The binder covers one face of a DUF3253 domain-containing protein from Flavobacteriales. This surface runs along a helix near the N-terminus and its adjoining loop, takes in a leucine and a lysine from further along the chain, and reaches the C-terminal tail. The binder is a nanobody (VHH), numbered sequentially along its chain rather than by an antibody scheme. All structures and binding effects described here come from computation, and none has been measured.

Target sequence: MKNISTTIMKFAESRGLEKTFCPSEVARELFPETWRKEMERVRLEADKLVKAKKIEVVQKGVVQSKLPSQLTGPIRLRISHN

Starting nanobody, the first lead: EVQLVESGGGLVQAGGSLRLSCAASGSTSGRFLMRWYRQAPGKQRELVASILSNGGTGYVDSVKGRFTISRDNAENTLYLQMNSLKPEDTAVYYCWDLVLTDSVNDYWGQGTQVTVSS

In silico complex, binder last:
Amino acid sequence: MKNISTTIMKFAESRGLEKTFCPSEVARELFPETWRKEMERVRLEADKLVKAKKIEVVQKGVVQSKLPSQLTGPIRLRISHN
Amino acid sequence: EVQLVESGGGLVQAGGSLRLSCAASGSTSGRFLMRWYRQAPGKQRELVASILSNGGTGYVDSVKGRFTISRDNAENTLYLQMNSLKPEDTAVYYCWDLVLTDSVNDYWGQGTQVTVSS
């Protein structure tokens, strides 16, 4: 399966309604040999899900208003509470 | 695509109970995260309860301990048991379904009115 968006949502479900996960987990699952190269694609797909209010992005324990692709450094994702 | 139809709403006195149902039809494979939302007159739609495909649940604070979300996957039906109802619970209740196939799609029901009299 090469669908980044649905894999993001499957990881979000596996962590439950409160816990976060790293987008690299999605990249490693879908693209094990090239996951570092795919990280920007994963963040861009996560942007769509954030805009659609399906997930939210957390950095240093704080939900961010910027999109995953607009943030530098490590981020985490989780199911949106809205 | 999925079609959602809510039922079970009505008029009930404060302290009473109602059980809402949301029946899904159409292409129901891939159903994933399900929720109930509500919208009171003049207010924005708000999340009430969520249930994951693995059974994990979550509730907004104002309904915790009073409302229970559940799902019957064999019947393709989502439920909301509402106990100890308050006038503040008066709203149109909507079911919402997230479906994962080759894409991420969500679907809304048309809503069912719940009115709690004092």

## Trial 1: F32R/S53D

In the binder's CDR1, Phe32 rests against the target's Met9, Lys10 and Glu13, while Ser53 in CDR2 hydrogen-bonds to Glu13. True or false: F32R/S53D is predicted to bind less tightly than the starting design.

Result: False; it is predicted to bind more tightly and becomes the current lead. Arg32 forms a salt bridge with Glu13. That may outweigh placing the negative Asp53 near the same glutamate and losing a backbone hydrogen bond from the binder's Asn54, though the two mutations are not separated here.

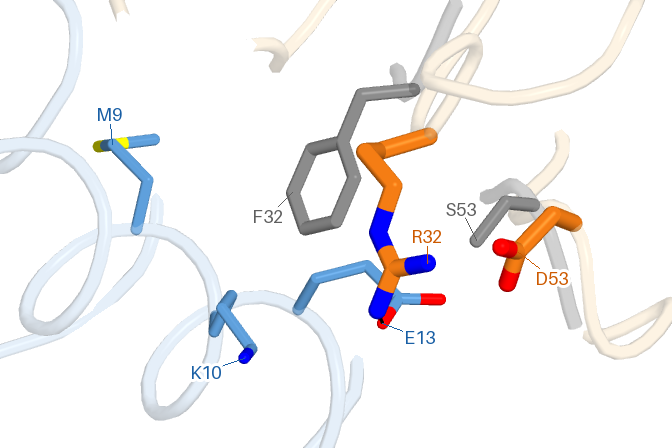
F32R/S53D beside the target's Met9, Lys10 and Glu13, with old side chains gray, new ones orange and target residues blue. In every panel, a dashed line is a polar contact in that particular model; only those that persist from model to model count as bonds in the text.

## Trial 2: L52V/D106E

The binder's Leu52 (CDR2) lies against the target's Glu13, Gly16 and Leu17, and Asp106 (CDR3) forms a salt bridge with the target's Lys54. How does predicted binding shift, if at all, with L52V/D106E?

Result: It shifts sharply downward, and no reliable complex emerges. Valine may be too short to reach the loop, or the longer glutamate may misplace the charge.

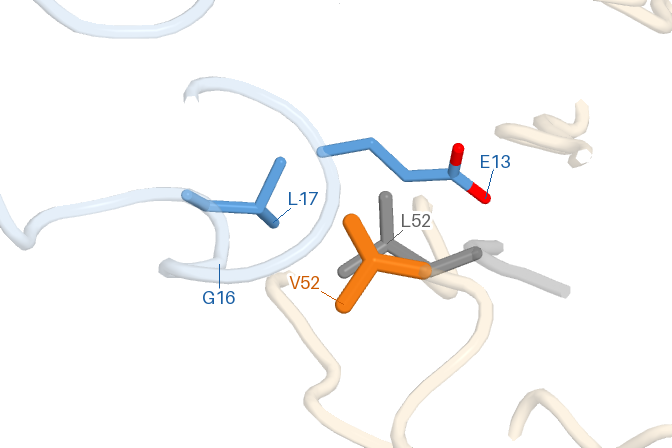
L52V near the target's Glu13, Gly16 and Leu17.

## Trial 3: R32L

The binder's Arg32 pairs with the target's Glu13. Claim: R32L makes a better binder than the current lead. Agree or disagree?

Result: Agree, it is predicted to bind better and is carried forward. Leu32 touches Met9 and Glu13, and the binder's Arg35 and Asn54 gain hydrogen bonds to the target backbone at Asn82 and Glu13, respectively. Nonpolar contact with the helix seems to serve better here than a salt bridge, which water can weaken.

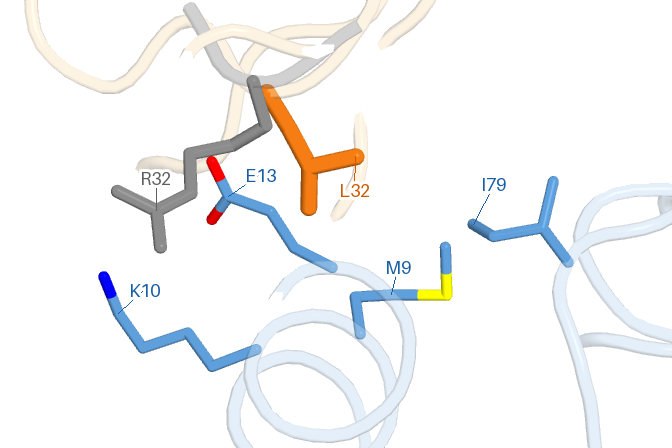
R32L with the target's Met9, Lys10, Glu13 and Ile79.

## Trial 4: L98F/L100I

In CDR3, Leu98 leans on the target's Lys54, and Leu100 on Met9 and Lys10. Does L98F/L100I help or harm predicted binding?

Result: It harms it greatly, leaving the binder's placement uncertain. Both side chains stay hydrophobic, so shape is the likelier problem, whether the bulky ring or isoleucine's branch next to the backbone.

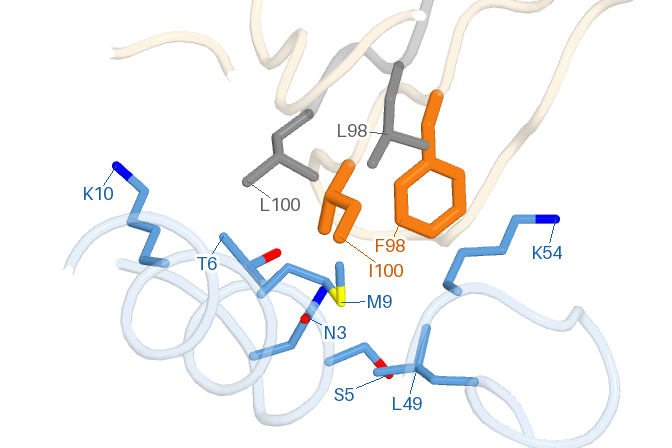
L98F/L100I among target residues including Thr6, Met9, Lys10 and Lys54.

## Trial 5: L32V/D53S/N54T

The binder's Leu32 touches the target's Met9 and Glu13, Asp53 sits near Glu13's like charge, and Asn54 hydrogen-bonds to that glutamate's backbone. Briefly: L32V/D53S/N54T and predicted binding?

Result: Improves it, and this becomes the current lead. The restored Ser53 hydrogen-bonds to Glu13, Val32 keeps contact with Glu13 alone, and Thr54 only grazes it. The binder's Val104 loses a contact with the target's Lys54. Replacing repulsion with a hydrogen bond is a plausible gain, but none of the three mutations is isolated.

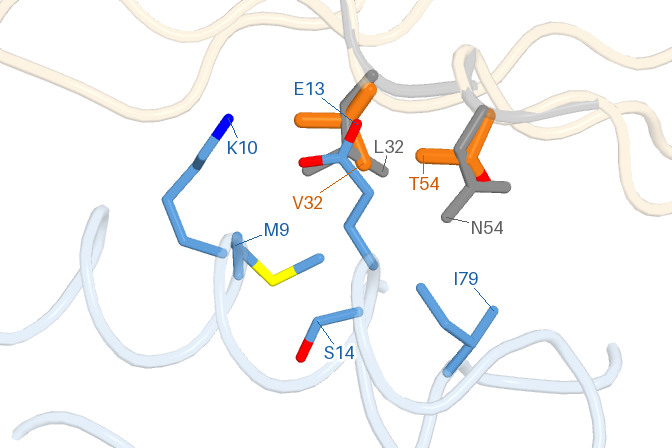
L32V and N54T near the target's Met9, Lys10, Glu13 and Ser14.

## Trial 6: T54G

The binder's Thr54 makes only glancing contact with the target's Glu13. Claim: T54G and the current lead bind about equally. True or false?

Result: True, they are predicted to bind about equally, and Thr54 stays. Gly54 has no lasting contact with the target, suggesting that the threonine side chain contributes little.

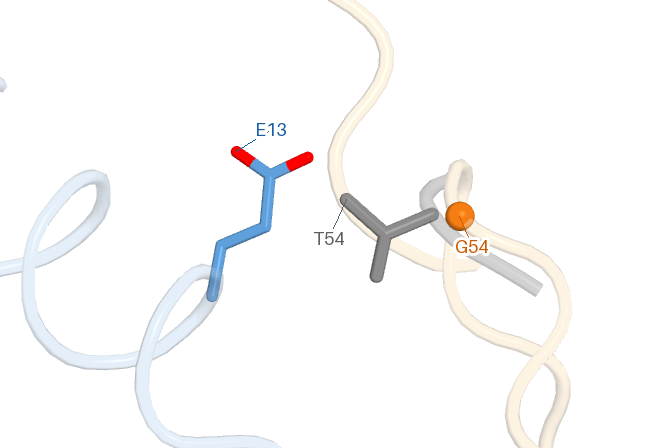
T54G beside the target's Glu13.

## Trial 7: R35H

Arg35 in CDR1 hydrogen-bonds to the backbone of Ser80 in the target's tail. True or false: R35H is predicted to bind less tightly than the current lead.

Result: True, far less tightly, with no dependable binding position. Histidine is shorter and mostly uncharged, and probably cannot reach the backbone as arginine does.

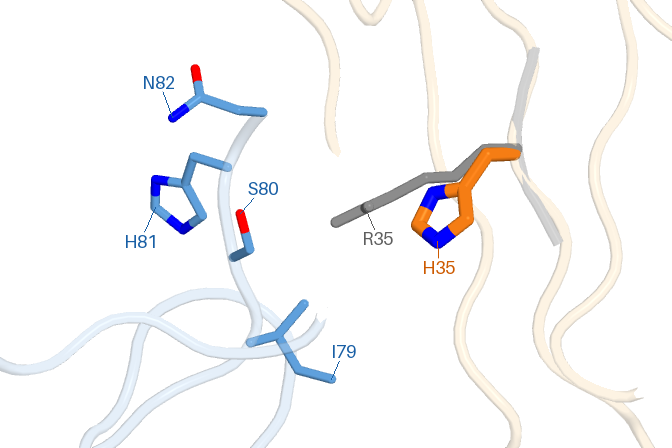
R35H, laid onto the earlier design's pose, with the target's Ile79, Ser80, His81 and Asn82.

## Trial 8: L98P/L100M

The binder's Leu98 meets the target's Lys54, while Leu100 now covers Thr6, Met9 and Lys10. Which way, if any, does L98P/L100M move predicted binding?

Result: Steeply downward, and the complex is no longer well defined. Proline could distort CDR3, or flexible methionine could fit the helix less snugly; the pair leaves this open.

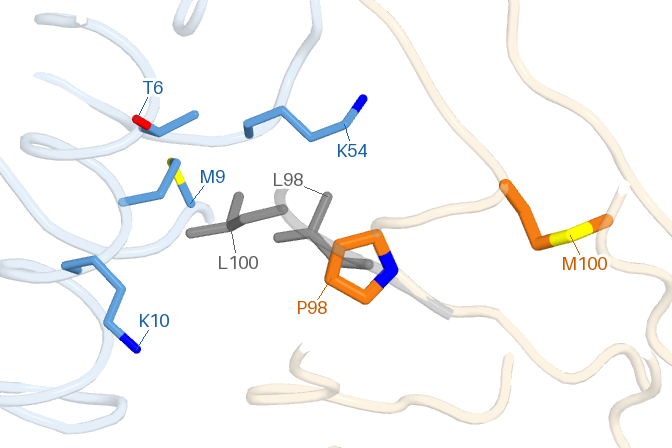
L98P/L100M, laid onto the earlier design's pose, with the target's Thr6, Met9, Lys10 and Lys54.

## Trial 9: S50D/V104A

Ser50 in CDR2 touches the target's Leu17, and Val104 in CDR3 nestles among Ser5, Thr6, Met9 and Leu49. Claim: S50D/V104A binds better than the current lead. Agree or disagree?

Result: Disagree; it is predicted to bind far worse and finds no convincing placement. Aspartate brings a charge next to a hydrophobic leucine, and alanine probably underfills valine's niche. Either could be responsible.

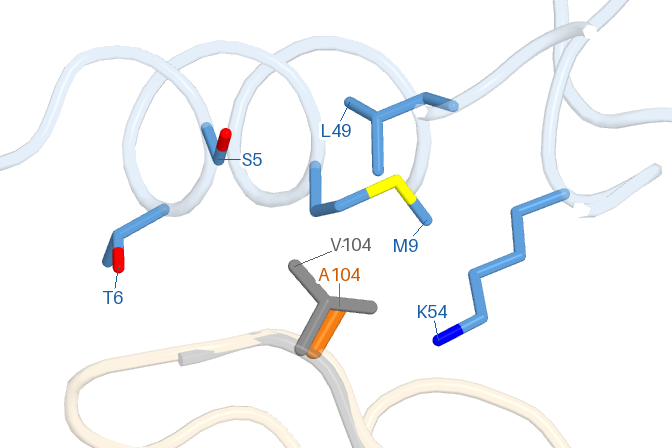
V104A with the target's Ser5, Thr6, Met9, Leu49 and Lys54.

## Trial 10: V104R

The binder's Val104 occupies the niche formed by the target's Ser5, Thr6, Met9 and Leu49. Put plainly, is V104R expected to help or harm binding?

Result: To harm it severely, with no trustworthy complex. A long, charged side chain probably suits neither the size of this site nor its partly hydrophobic lining.

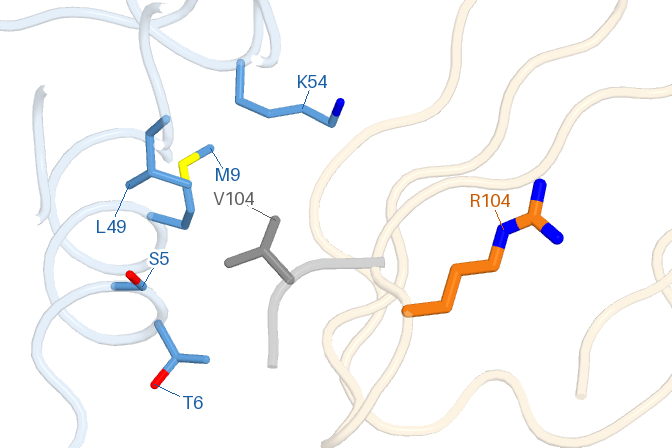
V104R, laid onto the earlier design's pose, with the target's Ser5, Thr6, Met9, Leu49 and Lys54.

## Trial 11: G30D

Gly30 in CDR1 has no consistent contact with the target. In brief, what does G30D do to predicted binding?

Result: It has essentially no effect and is not kept. Asp30 does form a salt bridge with the target's Lys10, but an ion pair at the rim may only repay the cost of shedding water.

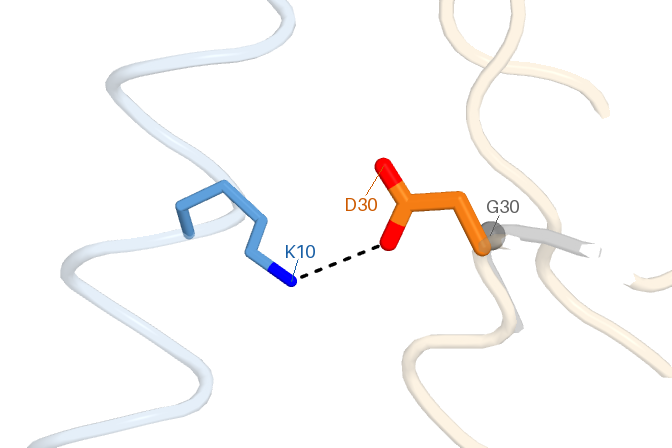
G30D beside the target's Lys10.

## Trial 12: T57F

Thr57 in CDR2 just brushes the target's Leu17. Claim: T57F and the current lead bind about equally. True or false?

Result: True, the prediction is about level, and the lead is unchanged. Phe57 also only skims Leu17, so the larger ring apparently finds little extra surface to bury.

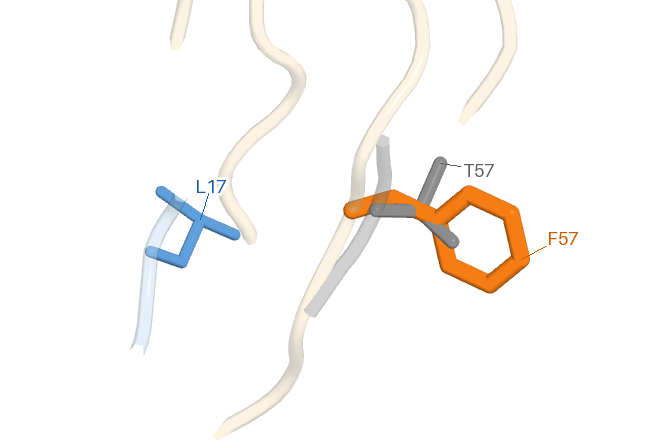
T57F near the target's Leu17.

## Trial 13: L52Y

The binder's Leu52 sits against Gly16 and Leu17 in the target's loop. True or false: L52Y is expected to bind less tightly than the current lead.

Result: True, and by a wide margin, with no settled binding position. The rigid tyrosine ring is probably too bulky for a spot so close to the target's backbone.

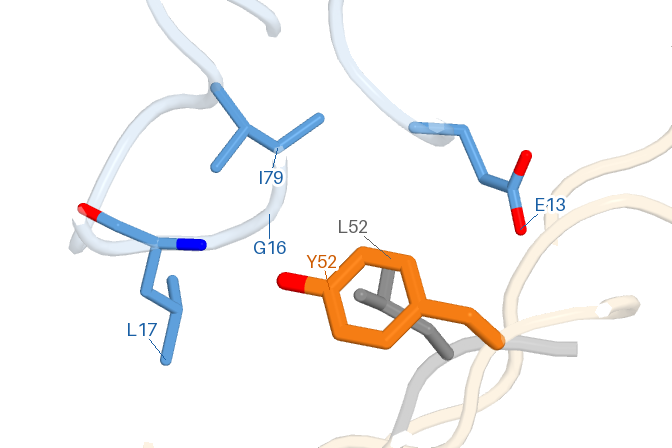
L52Y with the target's Glu13, Gly16, Leu17 and Ile79.

## Trial 14: V32I/D106S

The binder's Val32 touches the target's Glu13, and Asp106 makes its salt bridge with Lys54. Does predicted binding shift with V32I/D106S, and if so, how?

Result: It hardly shifts, so the lead stands. Ile32 reaches Met9 as well as Glu13, Ser106 hydrogen-bonds to the target's Lys54, and the binder's Val104 regains contact with that lysine. The salt bridge appears replaceable, although a gain at one position could hide a loss at the other.

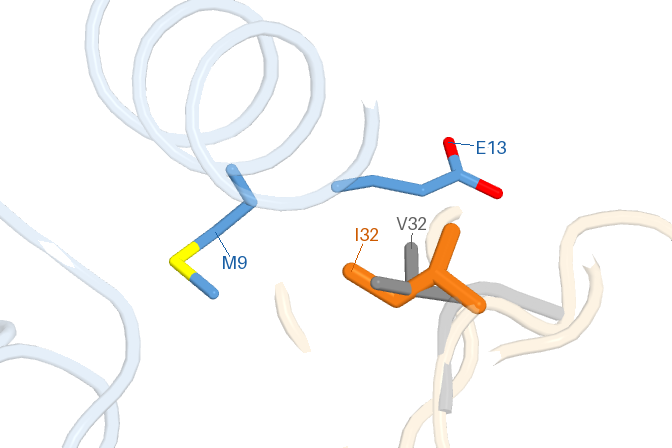
V32I beside the target's Met9 and Glu13.

## Trial 15: S53Y/T54V/V104L

The binder's Ser53 hydrogen-bonds to the target's Glu13, Thr54 grazes it, and Val104 contacts Ser5, Thr6, Met9 and Leu49. Claim: S53Y/T54V/V104L outbinds the current lead. Agree or disagree?

Result: Disagree; predicted binding is much worse, and the arrangement of the complex is unclear. Tyrosine may be too large to reproduce serine's hydrogen bond, and leucine may crowd valine's niche, but the blame cannot be apportioned.

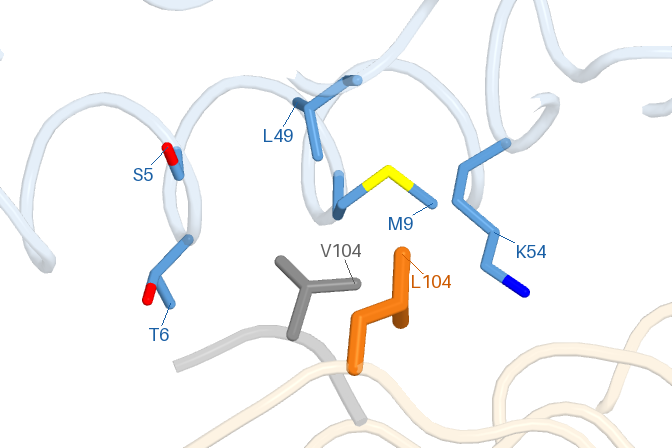
V104L with the target's Ser5, Thr6, Met9, Leu49 and Lys54.

## Trial 16: L52T

The binder's Leu52 spans the target's Gly16 and Leu17. Does L52T help or harm predicted binding?

Result: It harms it. Thr52 keeps the contact with Leu17 but loses Gly16. Being shorter, more polar and branched next to the backbone, it probably covers this loop less well.

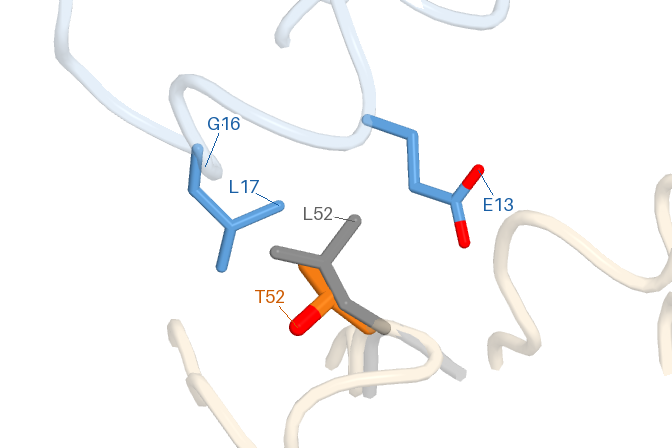
L52T with the target's Glu13, Gly16 and Leu17.

## Trial 17: V104H

The binder's Val104 fits against the target's Ser5, Thr6, Met9 and Leu49. Briefly: V104H and predicted binding?

Result: Impairs it greatly. His104 touches Ser5 and Thr6 and forms hydrogen bonds with both and with the target's Lys54. However, it leaves Met9 and Leu49, and the binder's Trp96 loses contact with that lysine. The new polar bonds apparently cannot replace the hydrophobic fit.

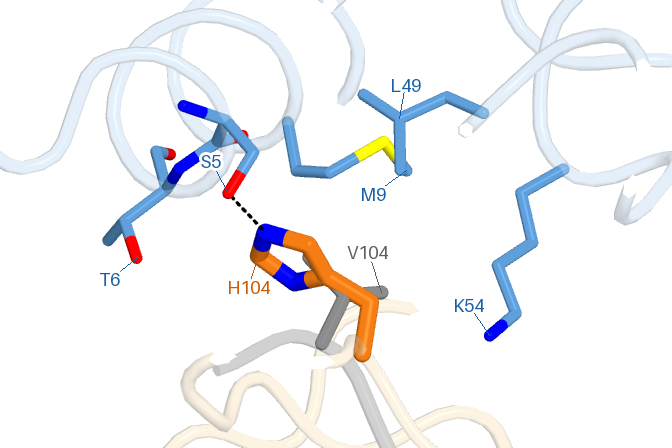
V104H with the target's Ser5, Thr6, Met9, Leu49 and Lys54.

## Trial 18: L98W

The binder's Leu98 lies along the target's Lys54. Claim: L98W and the current lead bind about equally. True or false?

Result: False; the variant is predicted to bind far worse and cannot be placed reliably. Tryptophan probably overfills a space shaped for leucine, consistent with the earlier pairs that put phenylalanine or proline here.

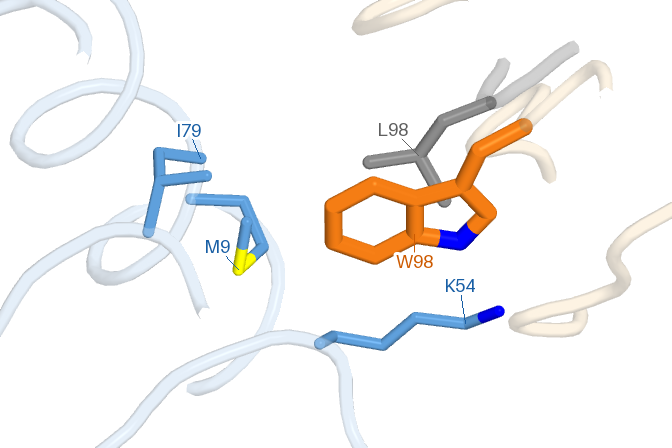
L98W with the target's Met9, Lys54 and Ile79.

## Trial 19: L52I

The binder's Leu52 rests on the target's Gly16 and Leu17. True or false: L52I is predicted to bind less tightly than the current lead.

Result: True, it is predicted to bind less tightly. Ile52 touches Glu13 and Ile79 as well as Gly16 and Leu17. The binder's Val104 gains contact with the target's Lys54, while its Tyr37 stops leaning on Asn82. These contacts do not readily explain the drop, though branching next to the backbone may fit poorly, as with threonine.

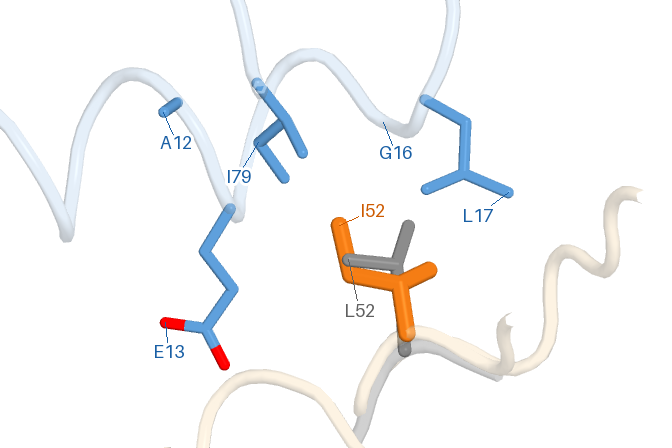
L52I with the target's Ala12, Glu13, Gly16, Leu17 and Ile79.

## What this target wants

The best design is the lead from trial 5, which is predicted to bind far better than the start and has a confidently modelled interface. Its net mutations are F32V/N54T, since position 53 returns to serine.

Final sequence: EVQLVESGGGLVQAGGSLRLSCAASGSTSGRVLMRWYRQAPGKQRELVASILSTGGTGYVDSVKGRFTISRDNAENTLYLQMNSLKPEDTAVYYCWDLVLTDSVNDYWGQGTQVTVSS

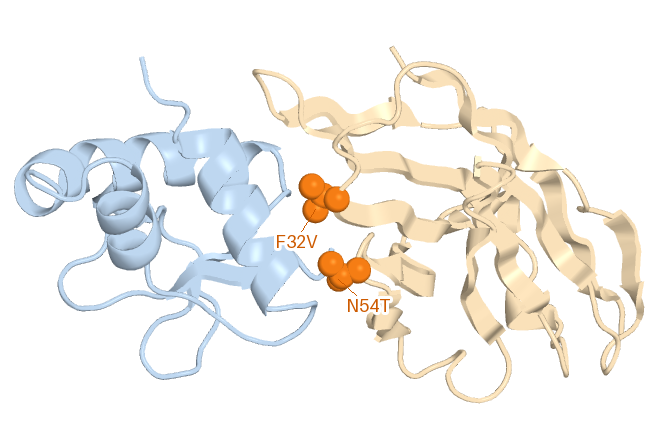
The final complex, with the target pale blue, the binder pale orange and the side chains that differ from the start as orange spheres.

The predictions favor closely fitted aliphatic side chains on the binder: Val104 against the target's Met9 and Leu49, Leu52 over Gly16 and Leu17, and Leu98 along Lys54. Leu100 on the helix looks worth keeping too, though it is only ever changed together with Leu98. At position 32, they favor a modest nonpolar residue such as valine, leucine or isoleucine.

Among the binder's polar residues, they favor the long Arg35 reaching the backbone of the target's Ser80 and, less certainly, a small hydrogen-bond donor at position 53 facing Glu13. Position 106 appears to accept aspartate or serine opposite the target's Lys54. The binder's Leu33, Tyr37 and Leu47 along the tail, and Trp96 and Asp102 in CDR3, also make contacts but remain untested. Positions 30, 54 and 57 tolerate the substitutions tried singly, without a predicted gain.

The predictions disfavor aromatic rings at binder positions 52 and 98, early branching at 52, large polar or charged residues at 104, and histidine in place of Arg35. On this surface, they reward a good fit more consistently than an added salt bridge or hydrogen bond.